Designing a nanobody for a DUF1801 domain-containing protein

A patch of helices that mixes exposed hydrophobic side chains with charged ones poses a chemical problem: a binder must cover the oily parts without stripping water from polar groups and leaving them unpaired. Here the patch belongs to a DUF1801 domain-containing protein from Methanococcoides, and the binder is a nanobody. All structures and binding effects are computed estimates, untested by experiment.

Target sequence: MEDEKQNIFNGLRFILSSYVPPLSVKIDESRRYDIYGTKPVQIGRTKKKDMFFAFIIIQKYHVGFYFSPIYTHKDRFDDATEELLHLLKGKSCFHIKRFNAAVFEDIRQLMDKGIKIYEEEGWV

Starting nanobody: EVQLVESGGGLVQAGGSLRLFCAASGFTVKDYDVAWLRQAPGKRREWVALILNDDLTAYADSVKDRFTISRDNAKNTVSLQMNSLKPEDTAIYFCARPGTSPNLLWGQGTQVTVSS

Numbering runs sequentially along each chain, not by an antibody scheme. Replaced residues always belong to the nanobody, and the partners they touch belong to the target. Each candidate is compared with the parent sequence, the best design so far, and its replacements are kept only if it improves on it.

What happens when Gly99 and Asn103, in the CDR3 loop, both become Asp? Gly99 grazes the target's Arg13, and the backbone of Asn103 hydrogen-bonds to Asp28. The candidate is predicted to bind far worse, with no reliable placement. Added negative charge near the target's Asp28 may be responsible.

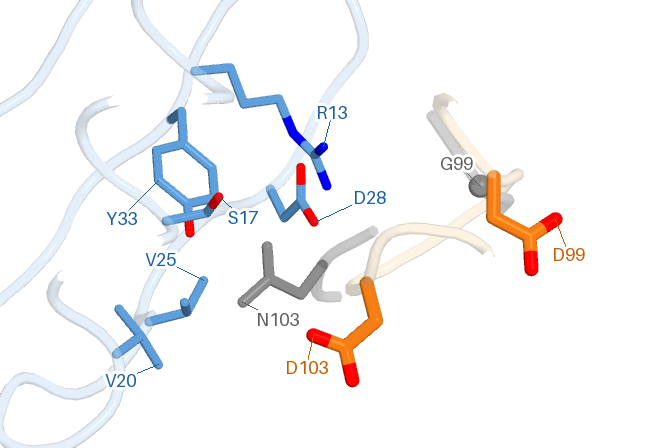
Gly99 to Asp and Asn103 to Asp near the target's Arg13 and Asp28, with old side chains gray, new ones orange and target residues blue. These views use one predicted model apiece and draw its polar contacts as dashes; the text follows the consensus of the predictions, so the two can differ.

How about Asn103 to Arg, with Asp33 to His in CDR1 and Ala58 to Leu in CDR2? Asn103 bonds to Asp28, Asp33 bonds to Asn10 and rests on Phe14, and Ala58 brushes the target's Phe99, Ala101 and Phe104. Predicted binding is worse. The pose is uncertain, leaving the cause unclear.

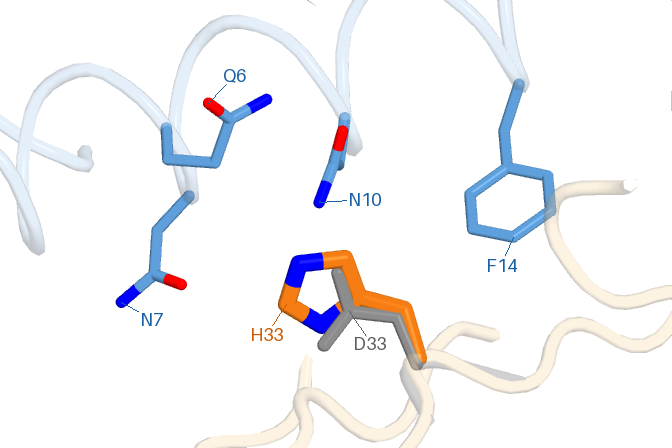
Asp33 to His beside the target's Asn10 and Phe14.

Does the interface accept Ala58 to Tyr, Asn103 to Asp and Leu104 to Gly? The first two have the contacts just described, while Leu104 lies against the target's Phe14 and Ser17. This version is predicted to bind far worse and finds no dependable pose. Removing the leucine side chain plausibly uncovers hydrophobic surface, though the other replacements may contribute.

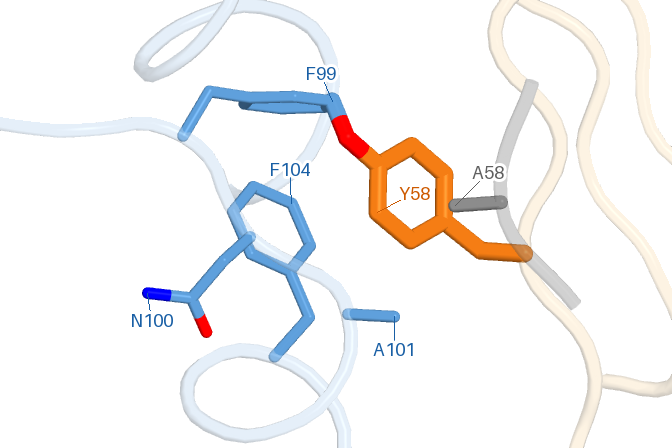
Ala58 to Tyr near the target's Phe99, Ala101 and Phe104.

What follows from Asp54 to Ser in CDR2 and Pro98 to Gln in CDR3? Asp54 hydrogen-bonds to the target's Asn7, and Pro98 rests on Phe14. The pair is predicted to bind far better, giving a new parent sequence. Ser54 keeps the Asn7 bond without a charge. Gln98 contacts Arg13 and Phe14 and bonds to the backbone of Asn10. Its amide offers hydrogen bonds that proline cannot, which may explain the gain, although the replacements are not tested separately.

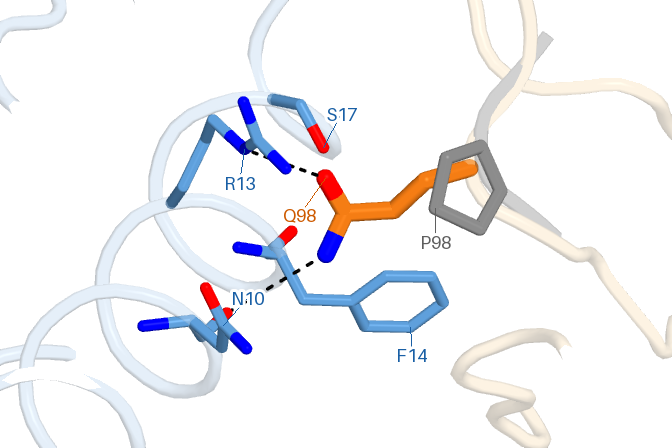
Pro98 to Gln among the target's Asn10, Arg13, Phe14 and Ser17.

Where do Val34 to Ile and Ala58 to Asp lead? Val34, in CDR1, skims Phe14, and Ala58 now sits against the target's Ala101 and Phe104. Binding is predicted to be far worse, with no convincing arrangement. A carboxylate probably pays heavily for losing water against this nonpolar patch.

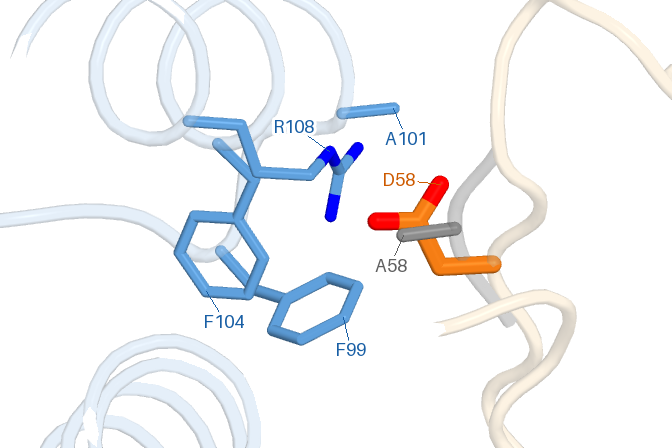
Ala58 to Asp near the target's Phe99, Ala101, Phe104 and Arg108.

And Ala58 to Val, with Ser101 to Gly in CDR3? Ala58 has the same neighbors, and Ser101 only brushes Asp28. Predicted binding is essentially unchanged, so the parent sequence stays. Val58 keeps alanine's partners and the Gly101 backbone bonds to Arg13, but CDR2 loses its hold on Asn7. Gains and losses may cancel.

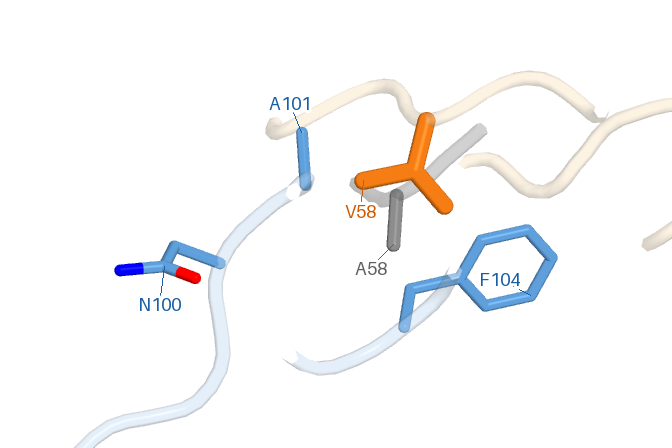
Ala58 to Val beside the target's Asn100, Ala101 and Phe104.

What is the effect of Leu52 to Glu and Leu104 to Val? Leu52, in CDR2, lies against the target's Asn7 and Phe99, while Leu104 meets Phe14 and Ser17. The candidate is predicted to bind far worse and cannot be placed with confidence. Charging one leucine position and shortening the other likely weakens the cover over both phenylalanines.

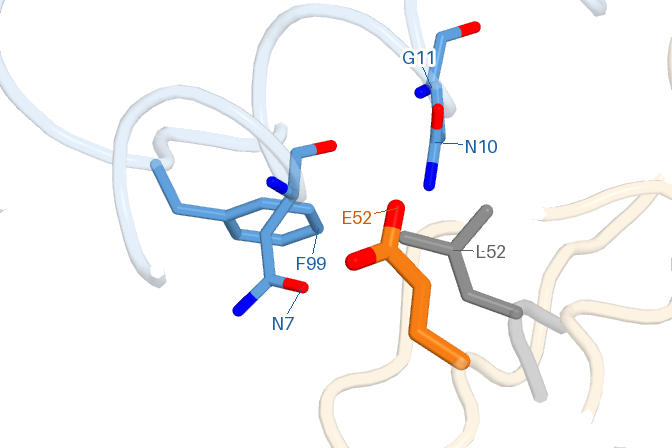
Leu52 to Glu near the target's Asn7, Asn10, Gly11 and Phe99.

How does CDR3 respond to Thr100 to Val, Ser101 to Gly and Pro102 to Glu? Thr100 has no stable partner, Ser101 grazes Asp28, and Pro102 rests on Val25. Together they are predicted to bind better, and all enter the parent sequence. Val100 meets the target's Glu29 and Ser30, the Gly101 backbone bonds to Asp28, and the Glu102 backbone bonds to Arg13 and Asp28. Glycine's flexibility and the backbone NH freed by removing proline may let the loop settle here.

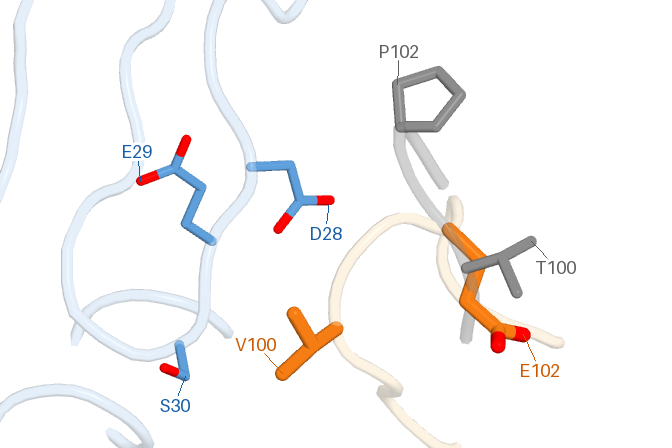
Thr100 to Val and Pro102 to Glu near the target's Asp28, Glu29 and Ser30.

What comes of Lys30 to Ser, Gly101 to Asn and Leu104 to Pro? Lys30, in CDR1, lacks a lasting contact, Gly101 bonds to Asp28, and Leu104 covers Phe14 and Ser17. They are predicted to bind far worse. Ser30 still has no partner, Asn101 and Pro104 hardly reach the target, and Gln98 loses its bonds to the target's backbone, suggesting a displaced CDR3.

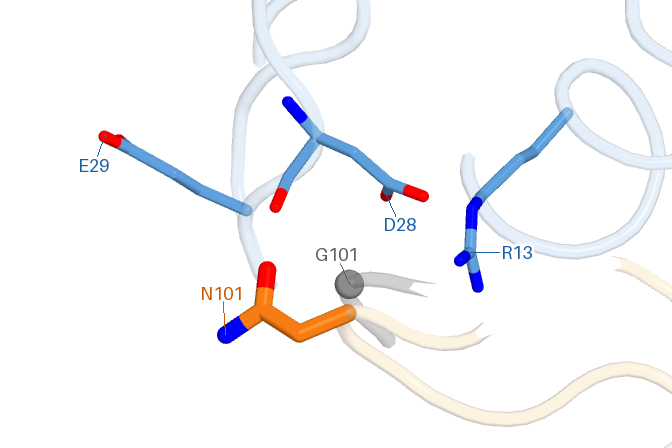
Gly101 to Asn near the target's Arg13, Asp28 and Glu29.

How does CDR1 take Asp33 to Pro and Ala35 to Asp? Both original residues lie against the target's Phe14. The prediction is far worse binding, without a trustworthy pose. Proline may distort the backbone, and Asp35 would press a charge against an aromatic ring.

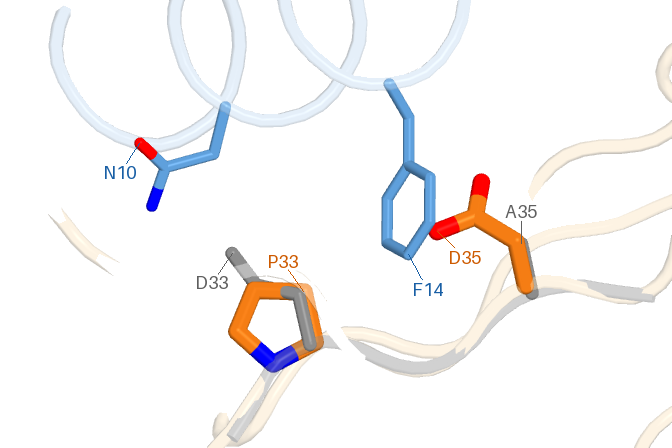
Asp33 to Pro and Ala35 to Asp beside the target's Asn10 and Phe14.

What about Asp33 to Asn, with Tyr59 to Met in CDR2? Asp33 contacts Phe14, and Tyr59 skims the target's Ala101. This candidate is predicted to bind worse. Asn33 touches Asn10 as well as Phe14, and Met59 stays peripheral. The cost may lie in CDR3, where Gly101 loses its Asp28 bond and Val100 leaves Glu29.

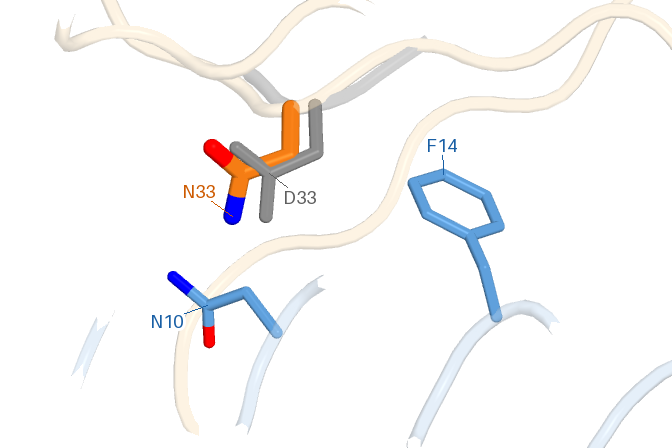
Asp33 to Asn beside the target's Asn10 and Phe14.

Do Gln98 to Phe and Leu104 to Ile suit the surface around the target's Phe14? Both original residues touch that ring, and Gln98 now also bonds to Arg13 and the backbones of Asn10 and Phe14. Binding is predicted to be far worse. Phe98 contacts Asn10 and Phe14 but cannot supply those bonds, while Ile104 retains only Ser17. Hydrophobic bulk seems a poor substitute for polar pairing and fit.

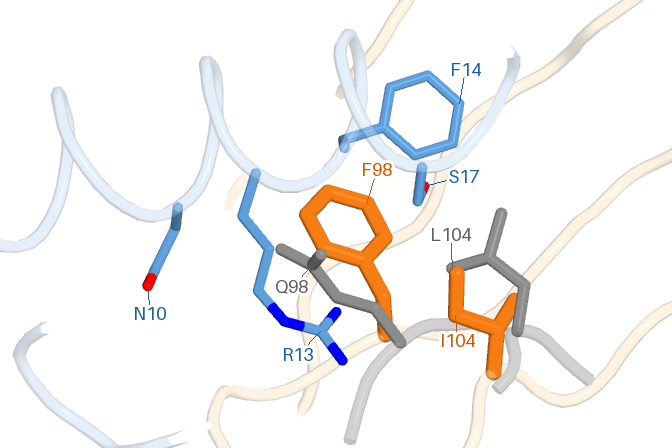
Gln98 to Phe and Leu104 to Ile around the target's Asn10, Arg13, Phe14 and Ser17.

What do Asp33 to Ser, Leu52 to Phe and Tyr59 to Trp bring? Asp33 touches Phe14, Leu52 spans the target's Asn7, Asn10 and Phe99, and Tyr59 grazes Ala101. The combination is predicted to bind far worse. Ser33 keeps Phe14 and Trp59 remains marginal, while Phe52 trades the asparagines for the target's Gly11 and Phe104. The larger ring may shift the nanobody, since CDR3 also loses hydrogen bonds.

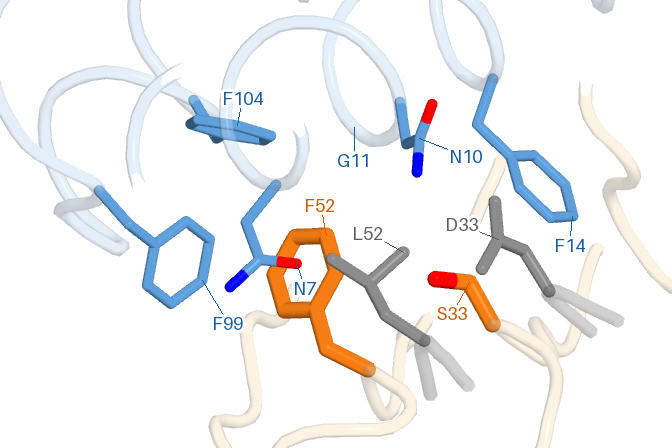
Leu52 to Phe and Asp33 to Ser near the target's Asn7, Asn10, Phe14 and Phe99.

How do Leu50 to Tyr and Leu104 to Phe fare? Leu50, in CDR2, lightly touches the target's Gly11 and Phe99, and Leu104 covers Phe14 and Ser17. They are predicted to bind far worse. Tyr50 bonds to the Asn7 backbone and Phe104 meets the target's Phe14 and Ser18, but the nanobody's Leu52 leaves Phe99 and its Arg44 loses a salt bridge to Glu119. The rings apparently gain contacts at the expense of others.

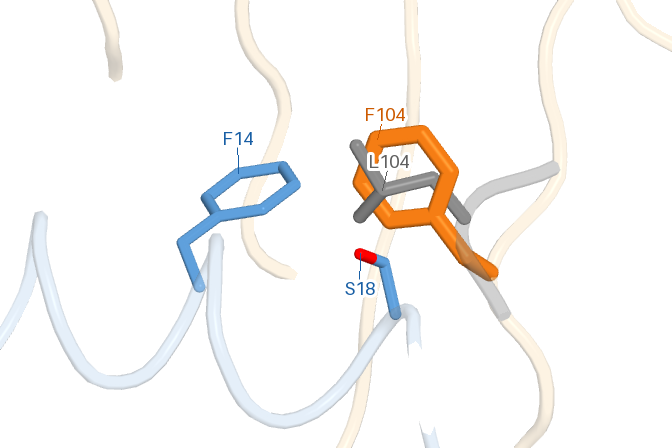
Leu104 to Phe beside the target's Phe14 and Ser18.

What happens with Ala96 to Glu and Gly101 to Val in CDR3? Ala96 rests on the target's Phe14, and Gly101 bonds to Asp28. Predicted binding is far worse. Glu96 hardly touches Phe14, and Val101 has no stable partner. Both positions probably have little room for these larger residues.

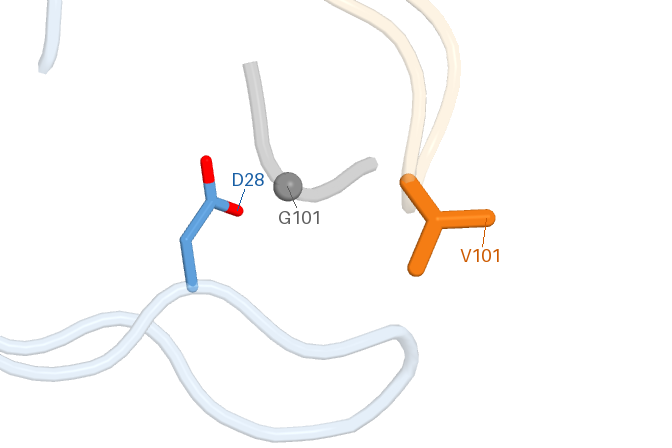
Gly101 to Val near the target's Asp28.

What do Leu52 to Ile and Ala58 to Met do in CDR2? Both originals touch the target's Phe99, with Leu52 also meeting Asn7 and Asn10, and Ala58 meeting Ala101 and Phe104. The pair is predicted to bind worse. Met58 adds Asn100, but Ile52 keeps only Phe99, so the altered branching may cost more than the added reach returns.

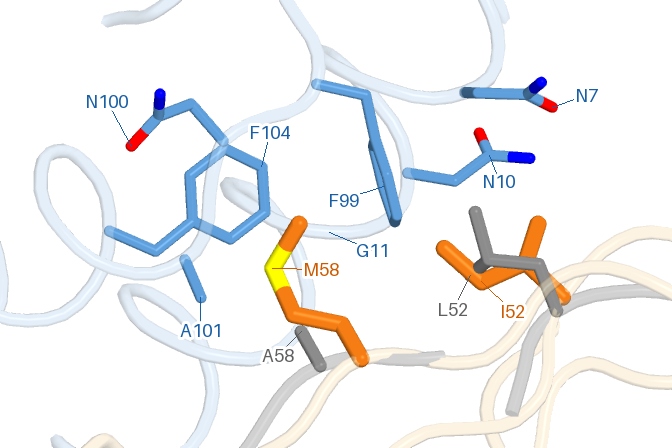
Leu52 to Ile and Ala58 to Met near the target's Asn7, Asn10, Phe99 and Phe104.

And Val34 to Gly, Leu52 to Val and Val100 to Glu? Val34 skims Phe14, Leu52 spans Asn7, Asn10 and Phe99, and Val100 meets Glu29 and Ser30. This candidate is predicted to bind worse. The new residues keep those partners and Glu100 adds a bond to the Ser30 backbone, though the nanobody's Gly99 loses its Arg13 bond. The contacts offer no clear explanation.

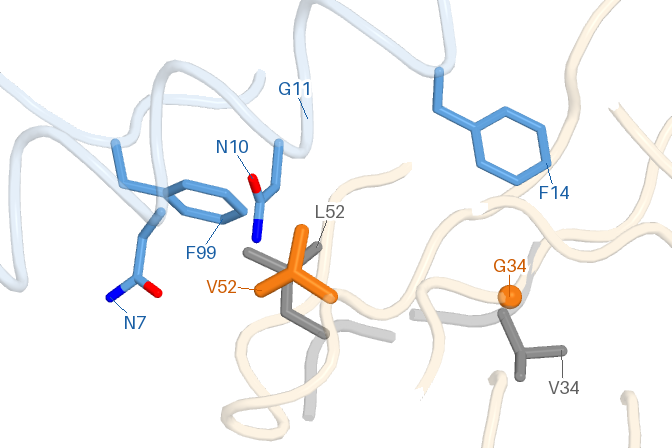
Leu52 to Val and Val34 to Gly near the target's Asn7, Asn10, Phe14 and Phe99.

What follows from Leu56 to Lys and Thr57 to Ile in CDR2? Leu56 lies against the target's Asn7 and Phe99, and Thr57 grazes Phe99. The result is predicted to bind better and becomes the parent sequence. The contacts are unchanged and do not explain the gain, though lysine's hydrocarbon stem can plausibly stand in for leucine.

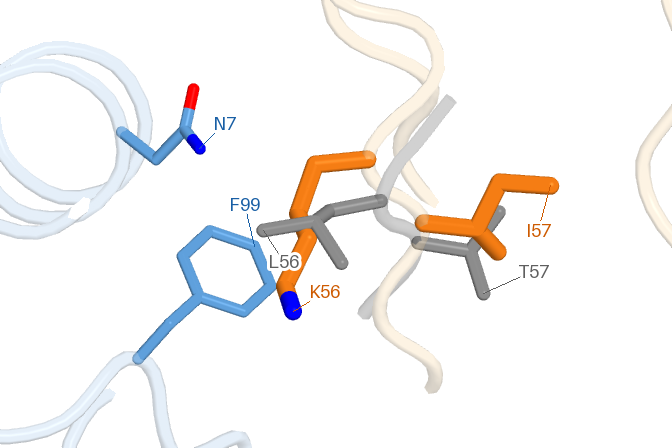
Leu56 to Lys and Thr57 to Ile beside the target's Asn7 and Phe99.

How do Gln98 to Pro and Leu104 to Asp compare? Gln98 bonds to the target's Asn10, Arg13 and Phe14, while Leu104 covers Phe14, Ser17 and Ser18. Binding is predicted to be far worse. Pro98 keeps only the Phe14 contact, and Asp104 forms a salt bridge with Arg13, which seemingly cannot repay the lost hydrogen bonds and hydrophobic cover.

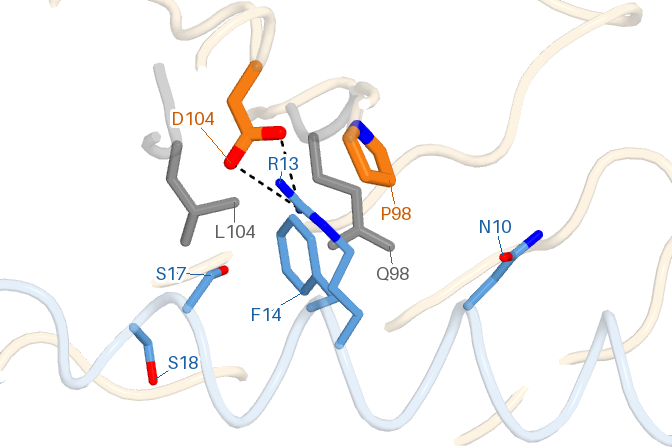
Gln98 to Pro and Leu104 to Asp around the target's Asn10, Arg13, Phe14, Ser17 and Ser18.

The best design carries Ser54, Lys56, Ile57, Gln98, Val100, Gly101 and Glu102. It has a confidently modeled interface and is predicted to bind far better than the starting nanobody.

Final nanobody: EVQLVESGGGLVQAGGSLRLFCAASGFTVKDYDVAWLRQAPGKRREWVALILNSDKIAYADSVKDRFTISRDNAKNTVSLQMNSLKPEDTAIYFCARQGVGENLLWGQGTQVTVSS

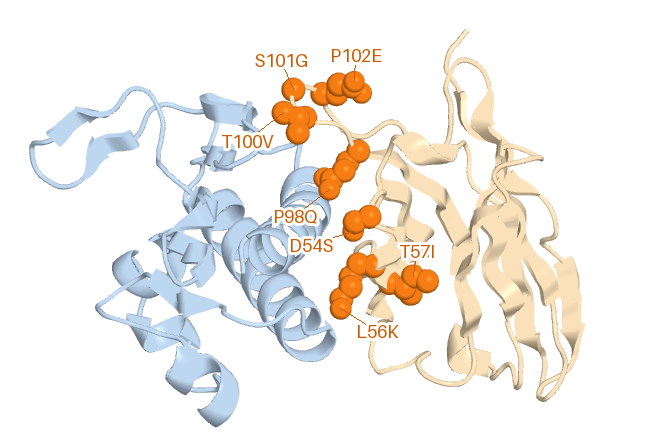
The final complex, with the target pale blue, the nanobody pale orange and side chains that differ from the start as orange spheres.

The predictions favor a close fit around the target's Phe14, with small alanines at nanobody positions 35 and 96, Asp at 33, leucine at 104, and glutamine at 98 to supply hydrogen bonds. Near the target's Asp28 and Arg13, they favor a loop that bonds through its backbone, with glycines at 99 and 101 and Glu rather than proline at 102. At the target's Asn7, Phe99 and Phe104, they favor leucine at 52, serine at 54, lysine at 56 and a small nonpolar residue at 58. The nanobody's framework adds Trp47 against Phe104 and Arg108, and Arg44 paired with Glu119.

The predictions disfavor new carboxylates against the target's phenylalanines, larger aromatic rings at nanobody positions 50, 52 and 98, and every tested departure from Leu52 or Leu104. Because replacements come in groups, these preferences remain inferences about each position.